# Side-chain preferences of a nanobody against a Neorhizobium DUF4288 protein

A glutamate projects from an acidic helix of the DUF4288 domain-containing protein of Neorhizobium, beside a patch of hydrophobic side chains. This surface is the site for a designed nanobody (VHH) and a ranked series of its mutants.

Target sequence: MELVVFGYQIVPGRDEPLAFAASLEECQREALFEREELRRNDPDIDPLGAMAIYRLTLAWPDVNGLLAVLNERTPLLDAIVVDRRLVGLVAD

Starting nanobody: QLQLVESGGGLVQAGGSMRLSCAASRNFIISAMGWHRQAPGKQRELVAKIIAYYPNYADSVKGRFTISRDNTKNTVYLQMNSLKVEDTAVYYCAALVPGRREYYWGQGTQVTVSS

In silico complex, binder last:
Amino acid sequence: MELVVFGYQIVPGRDEPLAFAASLEECQREALFEREELRRNDPDIDPLGAMAIYRLTLAWPDVNGLLAVLNERTPLLDAIVVDRRLVGLVAD
Amino acid sequence: QLQLVESGGGLVQAGGSMRLSCAASRNFIISAMGWHRQAPGKQRELVAKIIAYYPNYADSVKGRFTISRDNTKNTVYLQMNSLKVEDTAVYYCAALVPGRREYYWGQGTQVTVSS
């Protein structure tokens, strides 16, 4: 069974790490909140780069993949993401 | 549950240096980390914060303190140099988890600067 979630950059320009939400709209709102938080708590901060939003297709791993996650040989996200597409950008 | 584990506090003479560390639970995504302090009888105040590798400092510590973050360990550091007696306080680690809209706090670590 495949599932879809959306991921957004929390550090402008970096994919590591991503945060996740159920929709593109939710990712947009959360990314804008993170940008506002940066400016609210640091009035002297430099202008922020864009934050990417991805559509991620997830599938459960087979037993070997699951064991790799349980034994900490592979991060969970690396084991379950089967497709990643850029679907949005958030900027000022 | 997000856990913040602070370390590195203690007693130091004025003019000395000290480094604080704060490790967040590795399975959490953290968008901001920083340090606040509270001296006896005073309100808690921001010392330093780092969001998306952009540091910000209180005026009273600029040039003396340096904040840095190791994202692979979910750990923030505060290097404190040229310490003064007025830096004596309980130092609290703070962290923001995306989507939560509020800061989480550690238990605090005492820093005492003697003259």
């Amino acid at each position: 069974m495949e599932l879809v979630v959306f991921g957004y950059q929390i550090v402008p320009g970096r994919d590591e790490p991503l945060a996740f939400a159920a929709s593109l709209e939710e990712c947009q709102r959360e990314a804008l909140f993170e940008r506002e938080e940066l400016r609210r708590n640091d009035p002297d901060i430099d202008p922020l780069g864009a934050m990417a939003i991805y559509r991620l297709t997830l599938a459960w791993p087979d037993v070997n993949g699951l064991l790799a996650v349980l034994n900490e040989r592979t991060p969970l996200l690396d084991a379950i993401v089967v497709d990643r597409r850029l679907v949005g950008l958030v900027a000022d | 549950q997000l856990q913040l584990v602070e370390s590195g506090g203690g007693l130091v003479q004025a003019g000395g240096s000290m480094r604080l560390s704060c490790a967040a639970s590795r399975n959490f995504i953290i968008s901001a980390m920083g340090w606040h302090r509270q001296a006896p009888g005073k309100q808690r105040e921001l010392v330093a914060k780092i969001i998306a590798y952009y540091p910000n400092y209180a005026d009273s510590v600029k040039g003396r303190f340096t904040i840095s973050r190791d994202n692979t360990k979910n750990t923030v550091y505060l290097q404190m140099n040229s310490l003064k007696v007025e830096d004596t306080a309980v130092y609290y680690c703070a962290a923001l988890v995306p989507g939560r809209r509020e800061y989480y706090w550690g238990q605090g670590t005492q820093v005492t600067v003697s003259s």

All structures and binding outcomes here come from computation, and none is measured. Residues are numbered sequentially along each chain, not by an antibody scheme. Each mutant is compared with its parent, the best design up to that point.

In the starting model, the nanobody's CDR1 reaches target P17, E34 and E72. CDR2 covers target V11, R14, L38, N41 and I45, while CDR3 meets target I10, A19 and the helix residues E30, F33 and E37.

## The CDR2 tip and the base of CDR3

Changing Y to W at position 54, in CDR2, leaves predicted binding essentially unchanged. The tyrosine rests against target I45; tryptophan keeps that contact, adds target L38 and makes a backbone hydrogen bond to target N41. Binder A52 meanwhile loses L38, so the gains and the loss may cancel. The parent is retained.

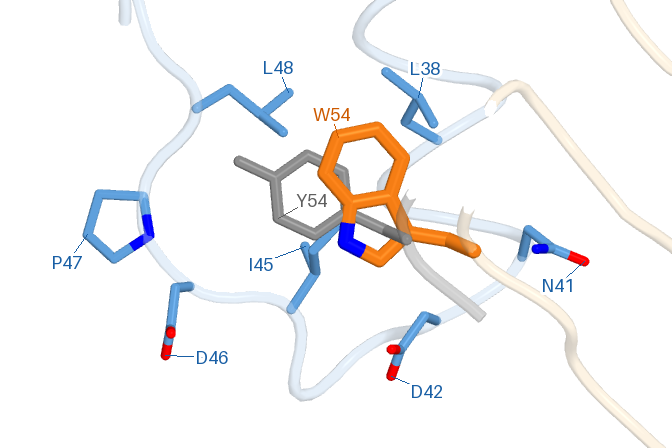
Y to W at position 54, with the old side chain in gray, the new one in orange and target residues, including L38, N41 and I45, in blue. In every panel, a dashed line is a polar contact in that particular model; the text goes by what most predictions agree on, which may be fewer bonds.

The mutation Y to K at position 103, in CDR3, is predicted to weaken binding. The tyrosine donates a hydrogen bond to target E37, whereas the mutant cannot be placed reliably on the target. Lysine could in principle pair with a glutamate, but charge alone appears to be no substitute here.

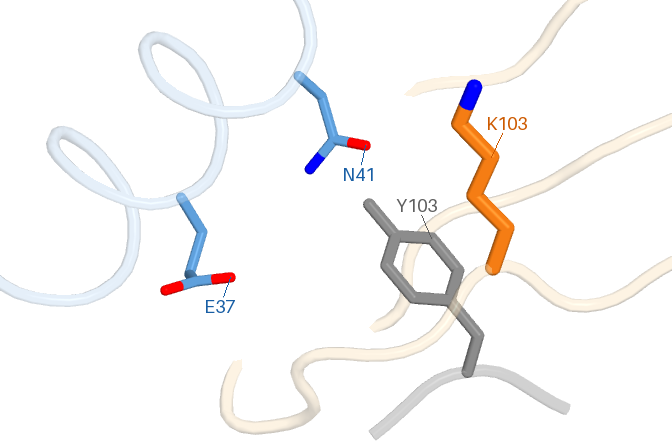
Y to K at position 103, with target E37 and N41.

A to V at position 52, in CDR2, is expected to hurt. The alanine methyl sits against target V11 and L38, and with valine the model settles on no dependable complex. A branched side chain may be too bulky for this space.

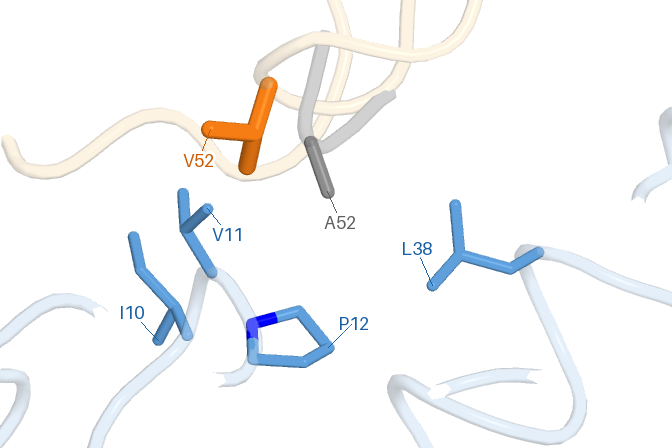
A to V at position 52, laid onto the parent's pose, with target I10, V11, P12 and L38.

With Y to S at position 103, predicted binding is reduced. Serine retains a hydroxyl but is probably too short to reproduce the bond to target E37, and the mutant's pose is uncertain. Together with the lysine result, this suggests that the reach or shape of the ring matters.

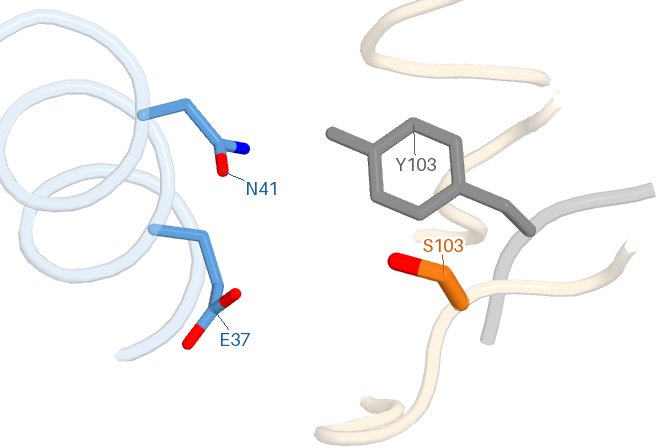
Y to S at position 103, beside target E37 and N41.

Y to E at position 53, in CDR2, is predicted to strengthen binding. The tyrosine lies against V11 and R14 in a target loop, while glutamate forms a salt bridge with R14. The charge pair seems to outweigh losing both the ring's contact with V11 and that of binder A52 with target L38. This mutant becomes the parent.

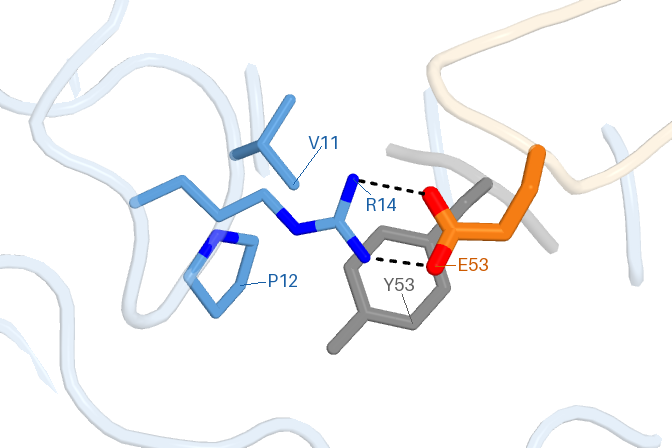
Y to E at position 53, with target V11, P12 and R14.

## CDR2 and CDR3 along the target helix

A mutant combining P to T at position 55 in CDR2 with L to R at position 96 and V to L at position 97 in CDR3 is expected to be a stronger binder. R96 keeps the leucine's contact with target E37 and adds a salt bridge to target E34. L97 grazes E34, where valine had no stable partner, and binder G99 gains a backbone hydrogen bond to the same glutamate.

T55, however, gives up proline's light touch on target N41. Also lost are the contact of binder I51 with target E37, a backbone hydrogen bond from binder Y54 to target N41, and the salt bridge from binder R101 to target E30. The new bonds around E34 plausibly outweigh these losses, although this mutant isolates no single mutation. All three are carried forward.

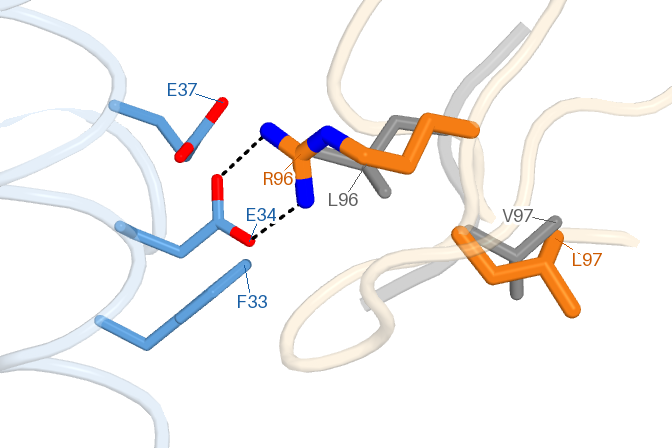
L to R at position 96 and V to L at position 97, with target F33, E34 and E37.

Predicted binding is reduced by R to F at position 100, in CDR3. Both side chains only brush target F33, and binder I51 regains target E37, so the contacts do not explain the result. Removing a positive charge near an acidic helix may be the cost.

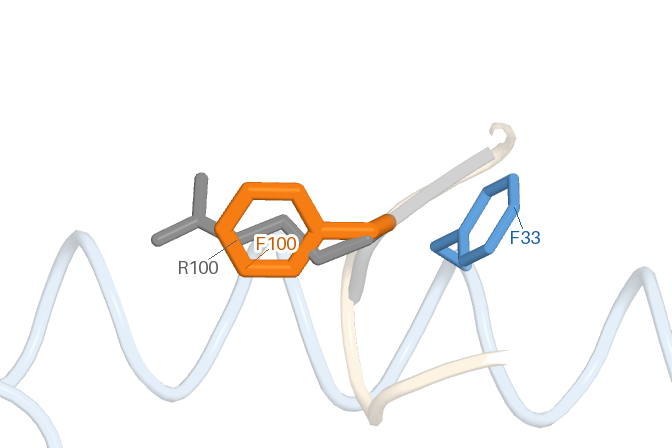
R to F at position 100, with target F33.

I to F at position 51, in CDR2, is expected to give a weaker binder. Isoleucine fits against target L38 and N41; phenylalanine keeps L38 but trades N41 for target I10. The smaller aliphatic side chain probably follows the helix surface better than a flat ring does.

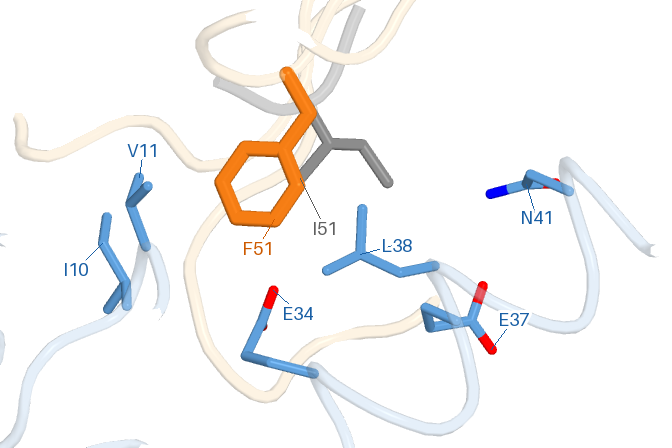
I to F at position 51, with target residues including I10, L38 and N41.

T to P at position 55, which restores the starting residue, is expected to help. Threonine has no lasting target contact and proline only skims target N41, yet binder I51 recovers target E37 and binder Y54 recovers its backbone bond to N41. Proline restricts the backbone and may hold CDR2 in a shape that serves its neighbors. This mutant becomes the parent, and its result implies that the earlier triple mutant owes its gain to the CDR3 pair.

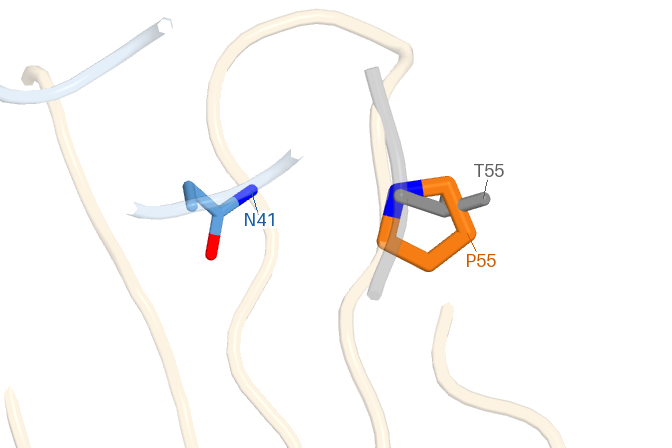
T to P at position 55, with target N41.

## The three loops around target E34 and its neighbors

Together, A to P at position 52, E to R at position 53 and G to D at position 99 are predicted to weaken binding greatly. In the parent, these residues respectively touch target V11, pair with target R14 and bond through the backbone to target E34. No credible pose emerges for the mutant. Like charges facing R14 and E34 are a plausible cause, but their effects cannot be separated from that of the proline.

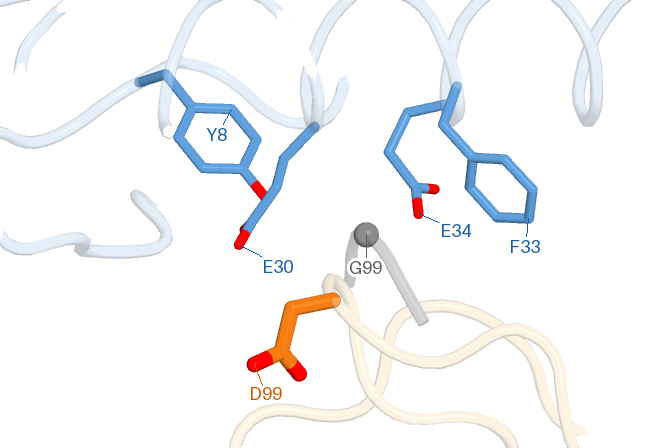
G to D at position 99, laid onto the parent's pose, with target Y8, E30, F33 and E34.

A mutant with one change per CDR, S to I at position 31, Y to H at position 54 and R to K at position 101, is expected to be a weaker binder. I31 replaces serine's hydrogen bond to target E34 with nonpolar contact against target I10 and E34. H54 keeps the tyrosine's contacts and adds a hydrogen bond to target D42, while K101 stays on target F33. Elsewhere, binder A52 gains target L38 and binder R96 loses target E37. Covering a carboxylate while removing one of its partners may be costly, though no mutation can be blamed alone.

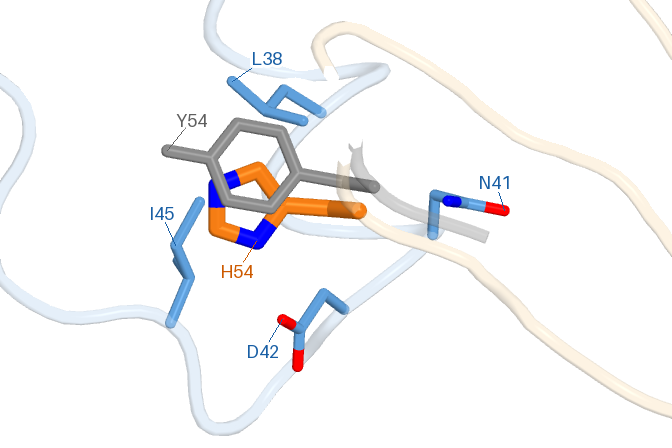
Y to H at position 54, with target L38, N41, D42 and I45.

R to S at position 96 is predicted to weaken binding. Arginine pairs with target E34 and lies along target E37, whereas serine makes no persistent contact. This single mutation supports a role for a long, positive side chain here.

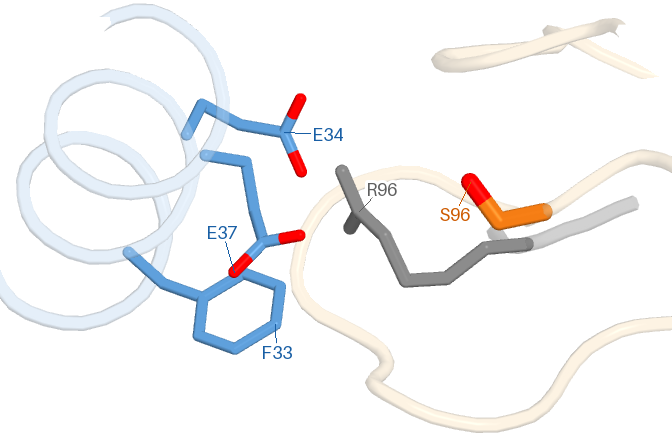
R to S at position 96, with target F33, E34 and E37.

Predicted binding is sharply reduced by the combination of K to E at position 49, G to K at position 99 and R to L at position 101. In the parent, K49 of CDR2 leans on target N41, the G99 backbone bonds to target E34, and R101 covers target F33. The mutant has no trustworthy placement. Loss of glycine's backbone freedom or a lower net charge could contribute.

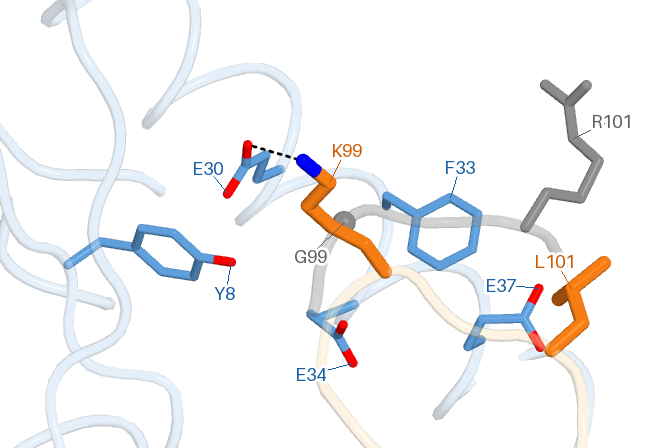
G to K at position 99 and R to L at position 101, with target Y8, E30, F33, E34 and E37.

R to I at position 100 is expected to hurt. Contact with target F33 is marginal before and after, and offers no explanation. Since isoleucine and phenylalanine both fall below arginine, longer-range attraction to the acidic helix is a reasonable inference.

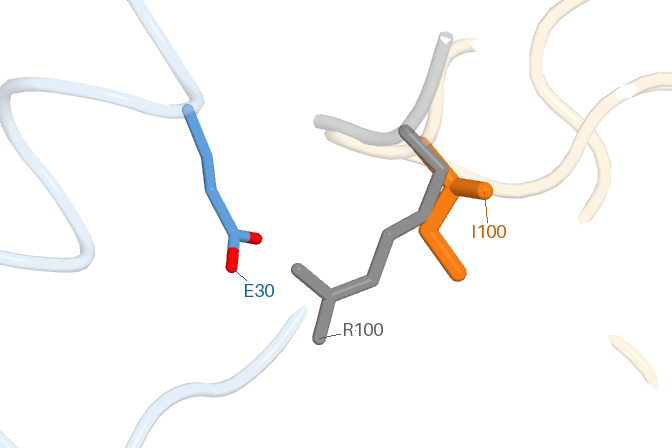
R to I at position 100, with target E30.

Combining I to W at position 29, R to L at position 96 and R to D at position 100 is expected to give a far weaker binder. The parent's I29, in CDR1, rests on target P17, while R96 pairs with target E34 and R100 skims target F33. The mutant's binding mode is unresolved. Removing two arginines and adding an aspartate probably suits the acidic helix poorly, and the bulk of tryptophan may add to the cost.

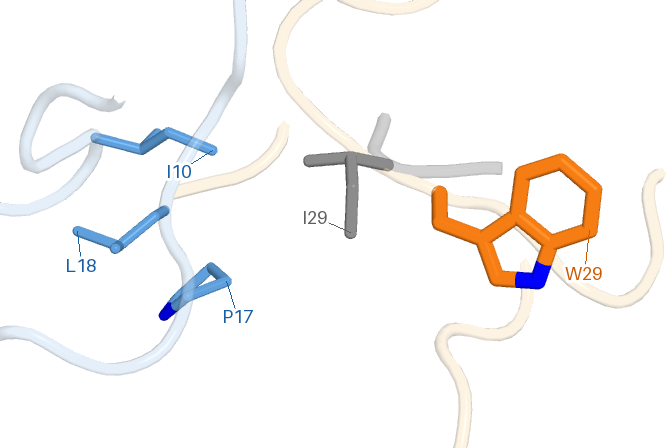
I to W at position 29, with target I10, P17 and L18.

S to R at position 31, K to H at position 49 and R to F at position 101 are jointly predicted to weaken binding severely. The original residues engage target E34, N41 and F33, respectively, and the mutant yields no reliable complex. Arginine might crowd the space beside E34 despite its complementary charge, but the cause remains open.

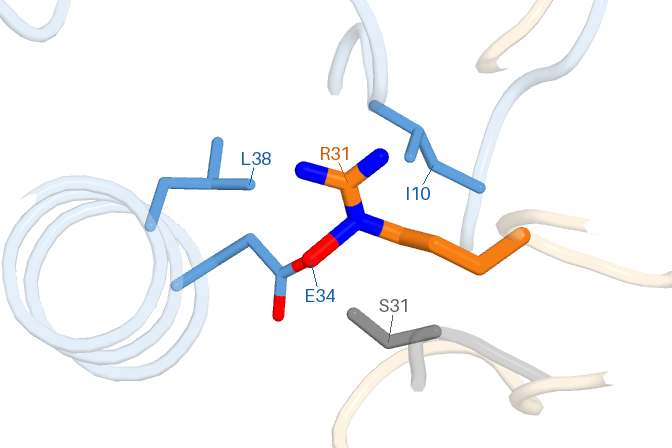
S to R at position 31, with target I10, E34 and L38.

## The CDR2 contacts with target N41 and V11

With N to M at position 56, in CDR2, predicted binding is reduced. Asparagine sits against target N41, which methionine hardly reaches, and binder R96 loses its contact with target E37. A short polar amide may be the better neighbor for the target's own amide.

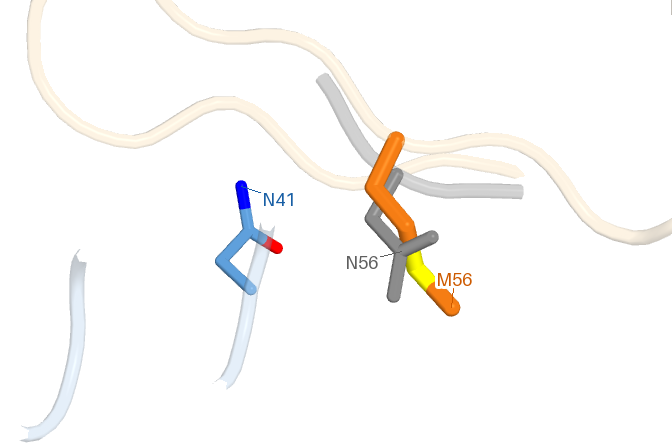
N to M at position 56, with target N41.

A to V at position 52, now made in the current parent, is expected to hurt. Valine keeps alanine's contact with target V11 and adds target I10, but binder K49 loses target N41 and binder R96 loses target E37. The extra bulk may nudge the nanobody away from the helix, which would also fit the earlier valine result.

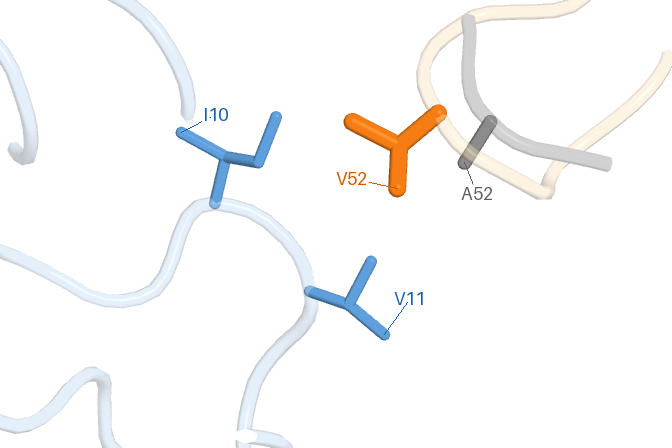
A to V at position 52, with target I10 and V11.

A mutant carrying A to I at position 52, N to L at position 56 and R to Y at position 96 is expected to be a much weaker binder. The parent uses these positions to meet target V11, N41, E34 and E37, and the mutant cannot be positioned with confidence. The result agrees with the single mutants at all three positions, without showing which mutation matters most.

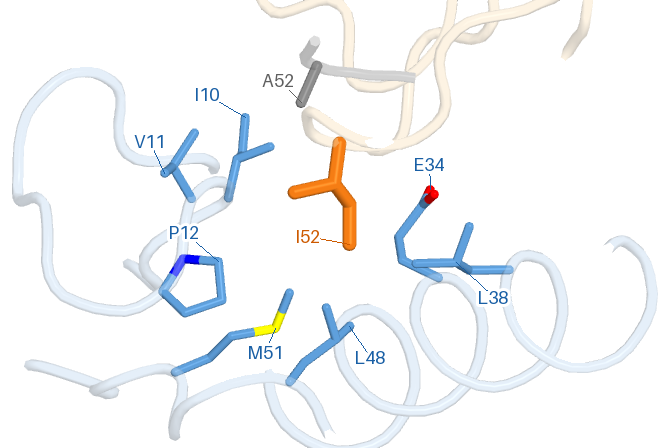
A to I at position 52, laid onto the parent's pose, with target residues including I10, V11 and L38.

## The interface as a whole

The best design of the series carries Y to E at position 53, L to R at position 96 and V to L at position 97, with the original proline at 55. Its predicted binding is greatly improved over the start, and its interface is modelled with confidence.

Final nanobody: QLQLVESGGGLVQAGGSMRLSCAASRNFIISAMGWHRQAPGKQRELVAKIIAEYPNYADSVKGRFTISRDNTKNTVYLQMNSLKVEDTAVYYCAARLPGRREYYWGQGTQVTVSS

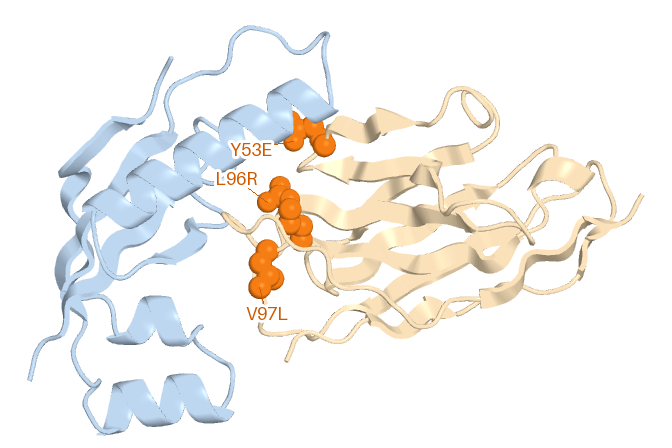
The final complex, with the target in pale blue, the nanobody in pale orange and the side chains that differ from the start as orange spheres.

The predictions favor a binder that matches the target's charges locally, with glutamate at 53 for target R14 and arginine at 96 for target E34 and E37. E34 also accepts hydrogen bonds from binder S31 and the G99 backbone. These two small residues are replaced only in combination with others, so their individual importance is less certain, as is that of L97.

In CDR2, the favored residues are an aliphatic I51 on the helix, a small A52 against target V11, and a polar N56 beside target N41. Position 54 accepts tyrosine or tryptophan over target I45, and P55 appears to support the loop. Binder I29, K49, P98 and R101 complete the interface, lying against target P17, N41, the I10 and A19 pair, and F33, respectively. Arginine at 100 and tyrosine at 103 are preferred to the replacements tried, although neither is among the final model's main contacts.

The predictions argue against extra bulk at 51 or 52, a hydrophobic residue at 56, loss of positive charge at 96 or 100, and combinations that set like charges opposite target R14 and E34.